# A nanobody against a halobacterial output domain

The starting design is a nanobody directed at a halobacterial output domain-containing protein from Halorubellus.

Target sequence: MNAPSFEPTFDADDGRYHLECSWDGRDQPGLVVIQAVADVLGRDPLDLEPLQATVDVDALTKLLTRHETPSLLVTFEYADATVTIDRSGSVTIDPD

Starting nanobody: QVQLQESGGGLVQAGGSLRLSCAASGSISSDDAMGWYRQAPGKQRELVAAISSKRVTIYANSVKGRFTISRDNAANTVYLQMNSLKPEDTAVYYCNVDDDIFLEGENSYWGQGTQVTVSS

Folding the sequences together gives this model.
Amino acid sequence: MNAPSFEPTFDADDGRYHLECSWDGRDQPGLVVIQAVADVLGRDPLDLEPLQATVDVDALTKLLTRHETPSLLVTFEYADATVTIDRSGSVTIDPD
Amino acid sequence: QVQLQESGGGLVQAGGSLRLSCAASGSISSDDAMGWYRQAPGKQRELVAAISSKRVTIYANSVKGRFTISRDNAANTVYLQMNSLKPEDTAVYYCNVDDDIFLEGENSYWGQGTQVTVSS
Repeated sequence: MNAPSFEPTFDADDGRYHLECSWDGRDQPGLVVIQAVADVLGRDPLDLEPLQATVDVDALTKLLTRHETPSLLVTFEYADATVTIDRSGSVTIDPD
Repeated sequence: QVQLQESGGGLVQAGGSLRLSCAASGSISSDDAMGWYRQAPGKQRELVAAISSKRVTIYANSVKGRFTISRDNAANTVYLQMNSLKPEDTAVYYCNVDDDIFLEGENSYWGQGTQVTVSS
């Protein structure tokens, strides 16, 4: 089955991969993180470690999708990458 | 019961740096988040930064790239390195321990605050 592809774009100015998502348009933050990191690393998403071991996925989703929370940036290490994600839908991936 | 002791505030010129520290004593869960809020006169208290014991970090957009949060789990101490300070960073900074990294927990502890004043 072909899952939706989240293909981050490399930005030569900062040396990182970037993706723009819509949390109010049904993109699920946990799924986006797993698939985007897998794409950047060239790995099968099913072979990555569970995201839940790094971050509480339900809490992250609530923070990113609930109205009237402040503009915040969340950063964590997942698999072999550093992920930064915010409410605007910006996802940044910096591979180790 | 958790007791919090902040230090490191003061007066600094714009463009300068300060490092805040907050040591926690008492019973802290391994899942507790530590962080910093600030409150300027006449404004609501706002989150500046938070960090979990697993090094998940949250920053307010207004401090991105200028402030860095870190923690020493063995010492139950959280640090906030504040670089490129601006007059709008002037506030009382409060240390916080919360049982939820996203600060929606029912057990939240606060320090007495340390004043940071940034002159132009």

Residues are numbered sequentially along each chain. The structures and effects on binding described here are a computer model's estimates, and none has been measured.

The nanobody lies along a strand of the target, its T57, Y59 and N61 forming backbone hydrogen bonds with target T75, L73 and S71. Binder L47, V56, I58 and K64 rest against the same strand. From CDR3, F102 reaches a helix at target A59, L60 and L63, while E104 pairs with target R66. Each design is compared with the baseline, the best one so far.

## 1. Y59F

Binder Y59, in CDR2, bonds through its backbone to target L73. Removing its hydroxyl is predicted to improve binding, and this design becomes the baseline. F59 keeps the same bond, so the contacts do not explain the gain.

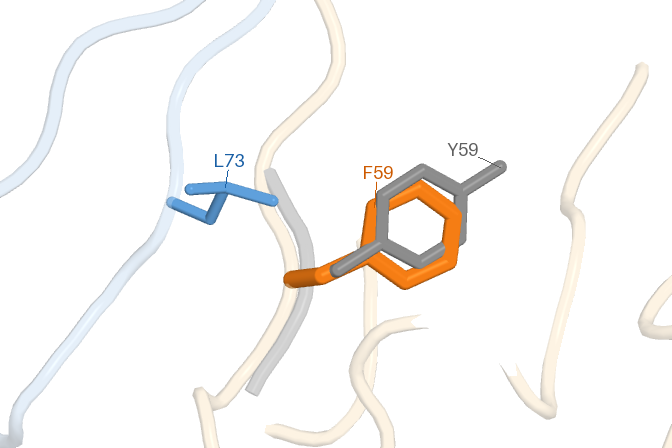
Y59F beside target L73, with the old side chain in gray, the new one in orange and target residues in blue. Each close-up shows one of several predicted models, with close polar atoms joined by dashes; the text follows the consensus of the predictions, so the two can differ.

## 2. E104M

Binder E104 forms a salt bridge with target R66. With methionine there, the prediction is about level and the baseline stays. M104 finds no lasting partner, while binder F102 gains contact with target V74. The salt bridge appears dispensable, perhaps because water competes for both charges.

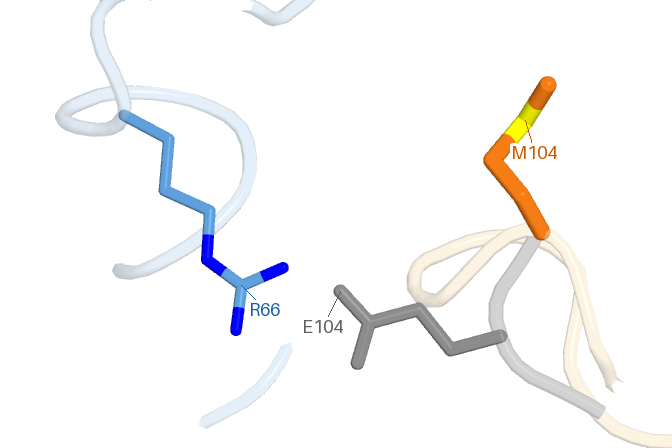
E104M near target R66.

## 3. V56F, T57K and I58M

In CDR2, V56 touches target F76, T57 bonds to target T75, and I58 lies against target L72 and V74. Substituting all three is expected to hurt.

K57 retains the backbone bond. F56 spreads across target V55, L60, V74 and F76, and M58 exchanges V74 for L63. Binder F102 meanwhile loses target V55 and L60, suggesting that the enlarged CDR2 competes with CDR3 for one surface.

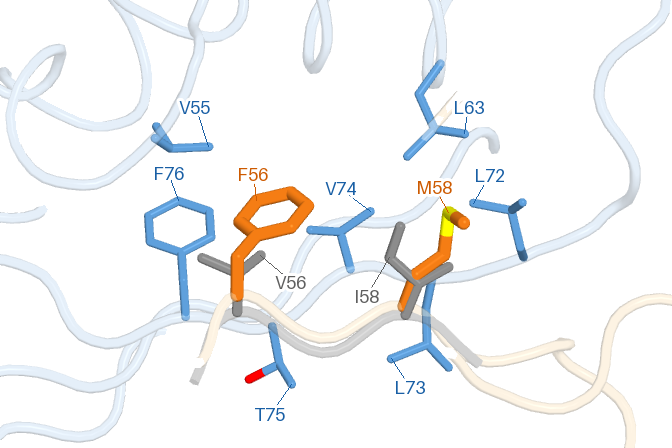
V56F and I58M among target V55, L63 and L72 through F76.

## 4. I58P and F59L

Binder I58 covers target L72 and V74, and F59 bonds to target L73. This design falls far behind in the prediction, with no reliable placement on the target. Proline lacks an amide hydrogen and restricts the backbone, so it may distort the paired strand, although the leucine could also contribute.

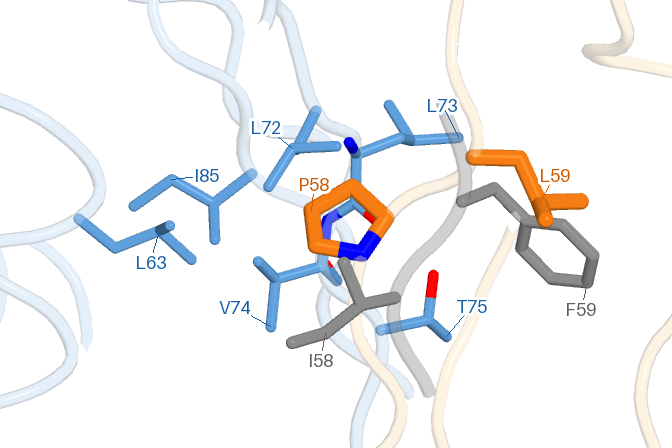
I58P and F59L laid onto the earlier design's pose, near target L63 and L72 through T75.

## 5. V56P, T57K and F59S

These substitutions replace the binder residues that meet target F76, T75 and L73, respectively. Together they are predicted to impair binding severely, and the model cannot settle on a pose. Proline beside the strand pairing is again a plausible cause, but its effect cannot be separated from the other two.

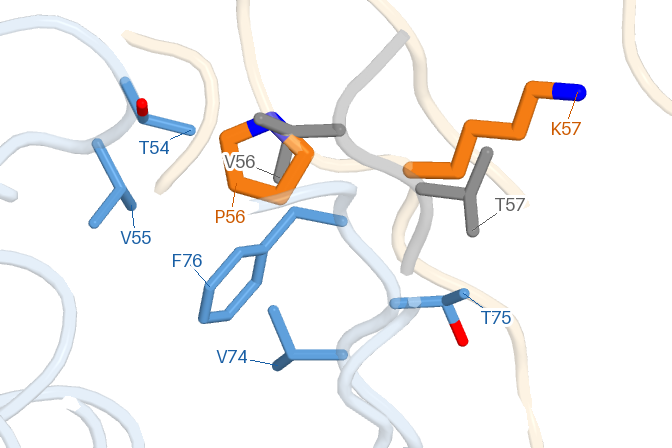
V56P and T57K with target T54, V55 and V74 through F76.

## 6. T57G, F59Y and F102R

Binder T57 and F59 supply backbone bonds to target T75 and L73, while F102 sits against target V55, A59, L60 and L63. The combination comes out behind in the prediction.

Both bonds survive, and Y59 adds packing against the same residues. R102, however, keeps only target A59 and brings its positive charge near target K62. Binder K54 loses a hydrogen bond to target A53, though binder K64 gains a salt bridge with target D86. Arginine probably suits this nonpolar patch poorly, but the design also adds a flexible glycine and reverses the first gain.

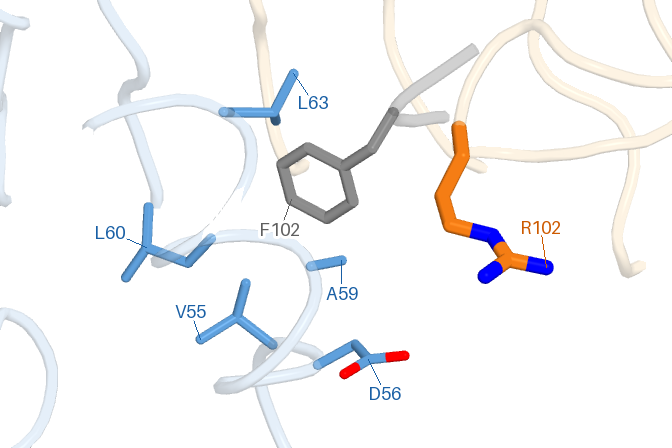
F102R facing target V55, D56, A59, L60 and L63.

## 7. T57L and F102L

Leucine replaces both binder T57, bonded to target T75, and F102, which covers target V55 and the helix. The pair is expected to help and is carried forward.

L57 preserves the bond, yet L102 makes no consistent contact. Instead, binder V56 reaches target V55 and binder I58 reaches target L63. The smaller CDR3 residue may let CDR2 settle closer, though neither leucine is tested alone.

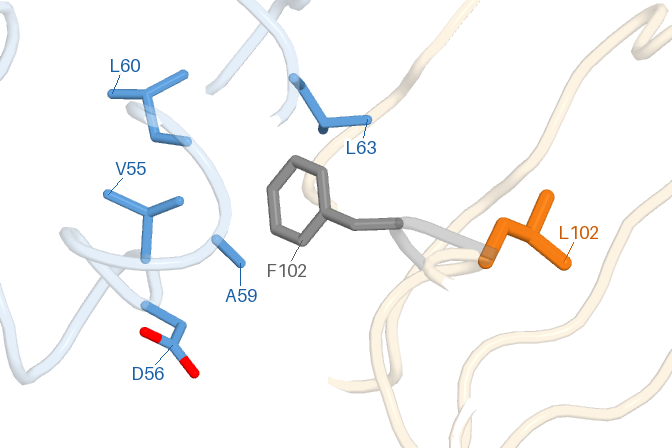
F102L with target V55, D56, A59, L60 and L63.

## 8. K54V and L57Q

Binder K54 grazes target A53 and T54, and L57 holds the backbone bond to target T75. Substituting both is predicted to impair binding. V54 only brushes target T54, while Q57 keeps the bond. These small contact changes leave the cause uncertain; lysine's reach or leucine's nonpolar character could matter.

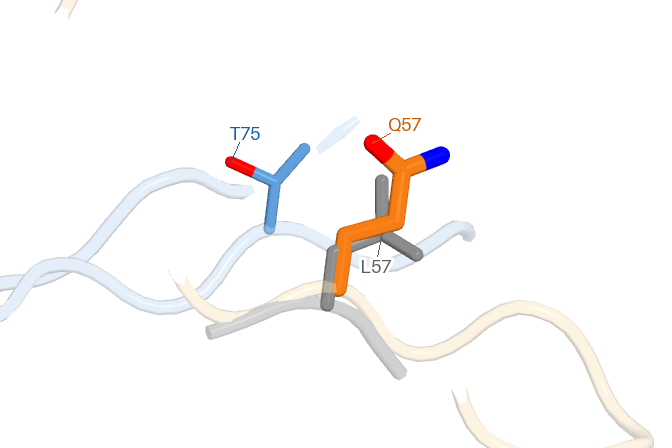
L57Q beside target T75.

## 9. D31S and I101V

Binder D31, in CDR1, has no regular partner, and I101, in CDR3, only skims target A59. The substitutions leave predicted binding essentially unchanged, and neither is kept. S31 and V101 both stay clear of the target, consistent with peripheral positions.

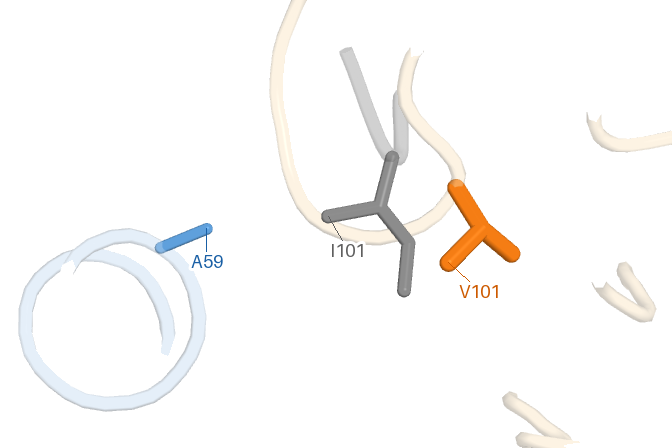
I101V near target A59.

## 10. L57V, I101M and L103K

Binder L57 bonds to target T75, I101 lightly meets target A59, and L103 has no settled contact. This design is expected to hurt binding. V57 maintains the bond, and neither M101 nor K103 engages the target. The contacts offer little explanation, although the new lysine might be unwelcome near the target's positively charged K62 and R66.

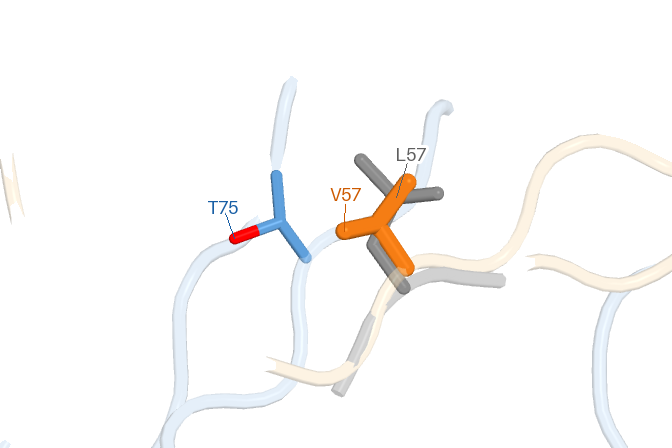
L57V beside target T75.

## 11. R55P, I58V and I101V

Binder R55 brushes target T75 and F76, I58 rests on target L63 and L72, and I101 grazes target A59. The design comes out ahead in the prediction, and all three substitutions enter the baseline.

P55 keeps the light contacts, V58 retains only target L72, and V101 makes none. Binder L102 now reaches target L60 and V74, possibly using room freed by the shorter residue at 58. Proline at 55 lies outside the bonded stretch and might steady the CDR2 turn. No single substitution can take the credit.

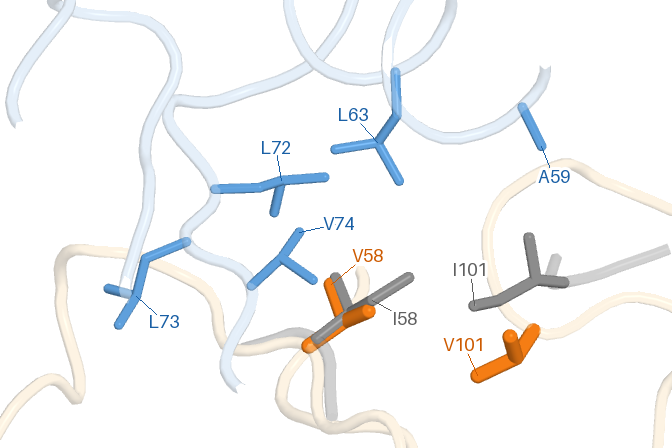
I58V and I101V with target A59, L63, L72, L73 and V74.

## 12. K54F

In the baseline, binder K54 donates a hydrogen bond to the backbone of target A53. Phenylalanine here is predicted to impair binding greatly. F54 leans on target T54, but the bond is gone and binder L102 loses target V74. As the only substitution, it suggests that this edge favors a flexible hydrogen-bond donor over a nonpolar ring.

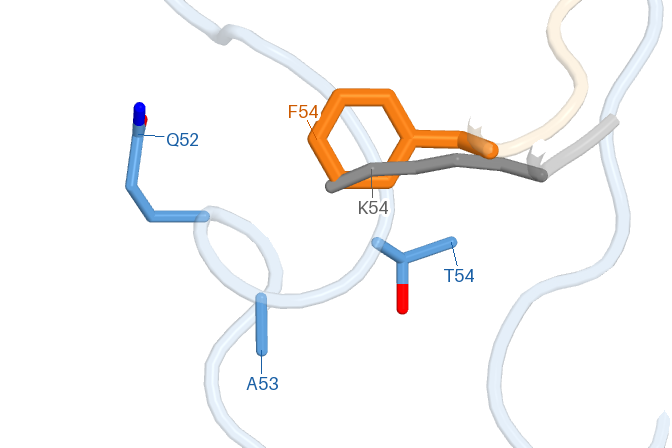
K54F beside target Q52, A53 and T54.

## 13. P55E and L102R

Binder P55 lightly touches target T75 and F76, while L102 nestles among target A59, L60, L63 and V74. Making both positions charged is expected to hurt. E55 keeps the slight contacts and binder V56 gains target F76, but R102 has no stable hold. Losing that nonpolar packing is the likely cost, echoing design 6, though arginine is never tested alone.

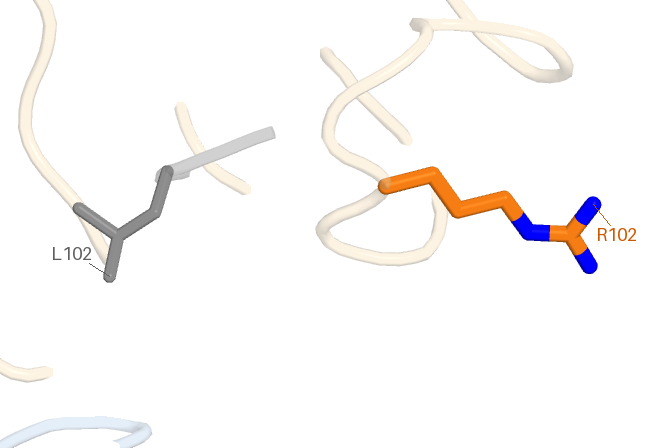
L102R, with the old binder laid onto the new pose and no target residue close enough to be drawn.

## 14. V56Y, L57F and L103Q

Binder V56 contacts target V55, L57 bonds to target T75, and L103 now lies against target A59 and K62. The prediction puts this design behind the baseline.

Y56 adds target F76 and F57 adds packing on target T75, but Q103 disengages and binder L102 loses target A59 and L60. Binder K54 shifts its bond from target A53 to Q52. As in design 3, extra contact by a bulkier CDR2 seems to come at CDR3's expense, although the glutamine may share responsibility.

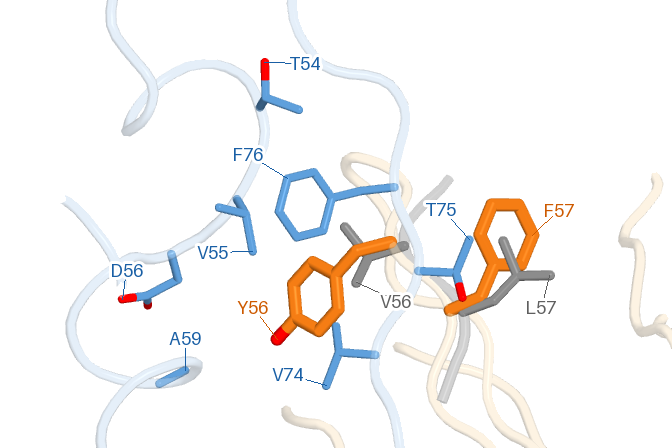
V56Y and L57F among target T54, V55, D56, A59 and V74 through F76.

## 15. F59V

Binder F59 bonds through its backbone to target L73. Valine makes no appreciable difference to the prediction, so phenylalanine stays. The bond persists, suggesting that the position does not need an aromatic ring.

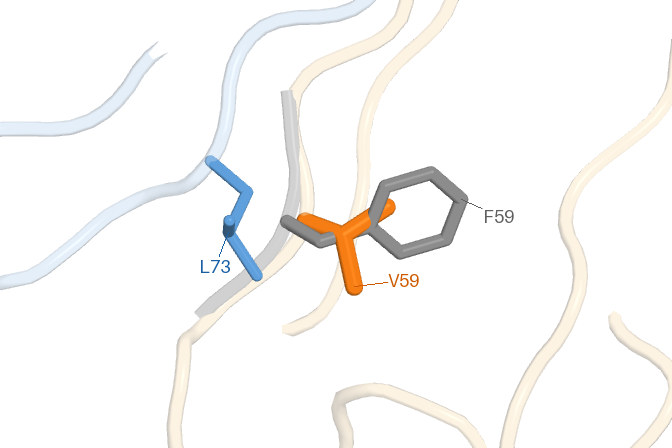
F59V beside target L73.

## 16. L57I

Binder L57 pairs with the backbone of target T75. Its isomer is predicted to bind about equally well, and the baseline is retained. I57 makes the same bond, and the altered branching apparently matters little.

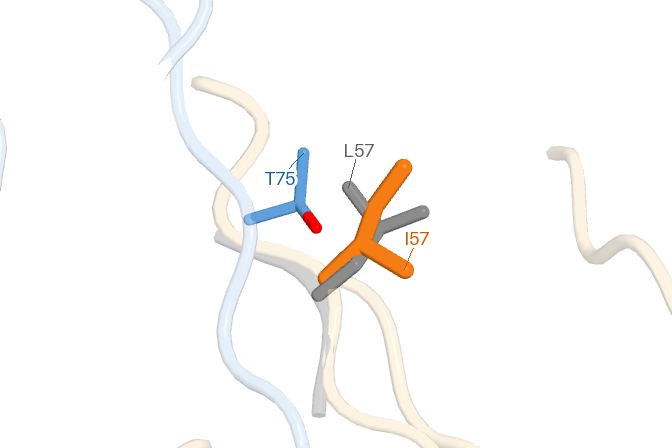
L57I beside target T75.

## What the target favors

Design 11 is the best overall. It carries R55P, T57L, I58V, Y59F, I101V and F102L, has a confidently modelled interface, and comes out far ahead of the start in the prediction.

Final nanobody: QVQLQESGGGLVQAGGSLRLSCAASGSISSDDAMGWYRQAPGKQRELVAAISSKPVLVFANSVKGRFTISRDNAANTVYLQMNSLKPEDTAVYYCNVDDDVLLEGENSYWGQGTQVTVSS

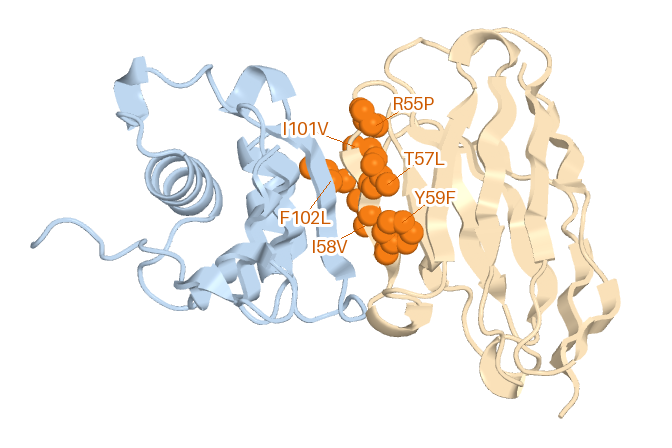
The final complex, with the target in pale blue, the binder in pale orange and side chains that differ from the start as orange spheres.

The predictions favor an intact backbone pairing of binder positions 57, 59 and 61 with target T75, L73 and S71. Nonpolar side chains suit the first two: leucine or isoleucine at 57, and phenylalanine or valine at 59. Framework L47 and K64 support the pairing against target L72 and L73.

The best design keeps compact valines at binder positions 56 and 58, with leucines at 102 and 103 covering the target helix and nearby V74. At the edge, the predictions favor lysine at binder 54, bonded to the backbone of target A53, while the salt bridge to target R66 appears optional.

The clearest substitution to avoid is phenylalanine at binder 54. Evidence from combined substitutions also weighs against proline at 56 or 58, aromatic bulk at 56, arginine at 102 and polar residues at 103.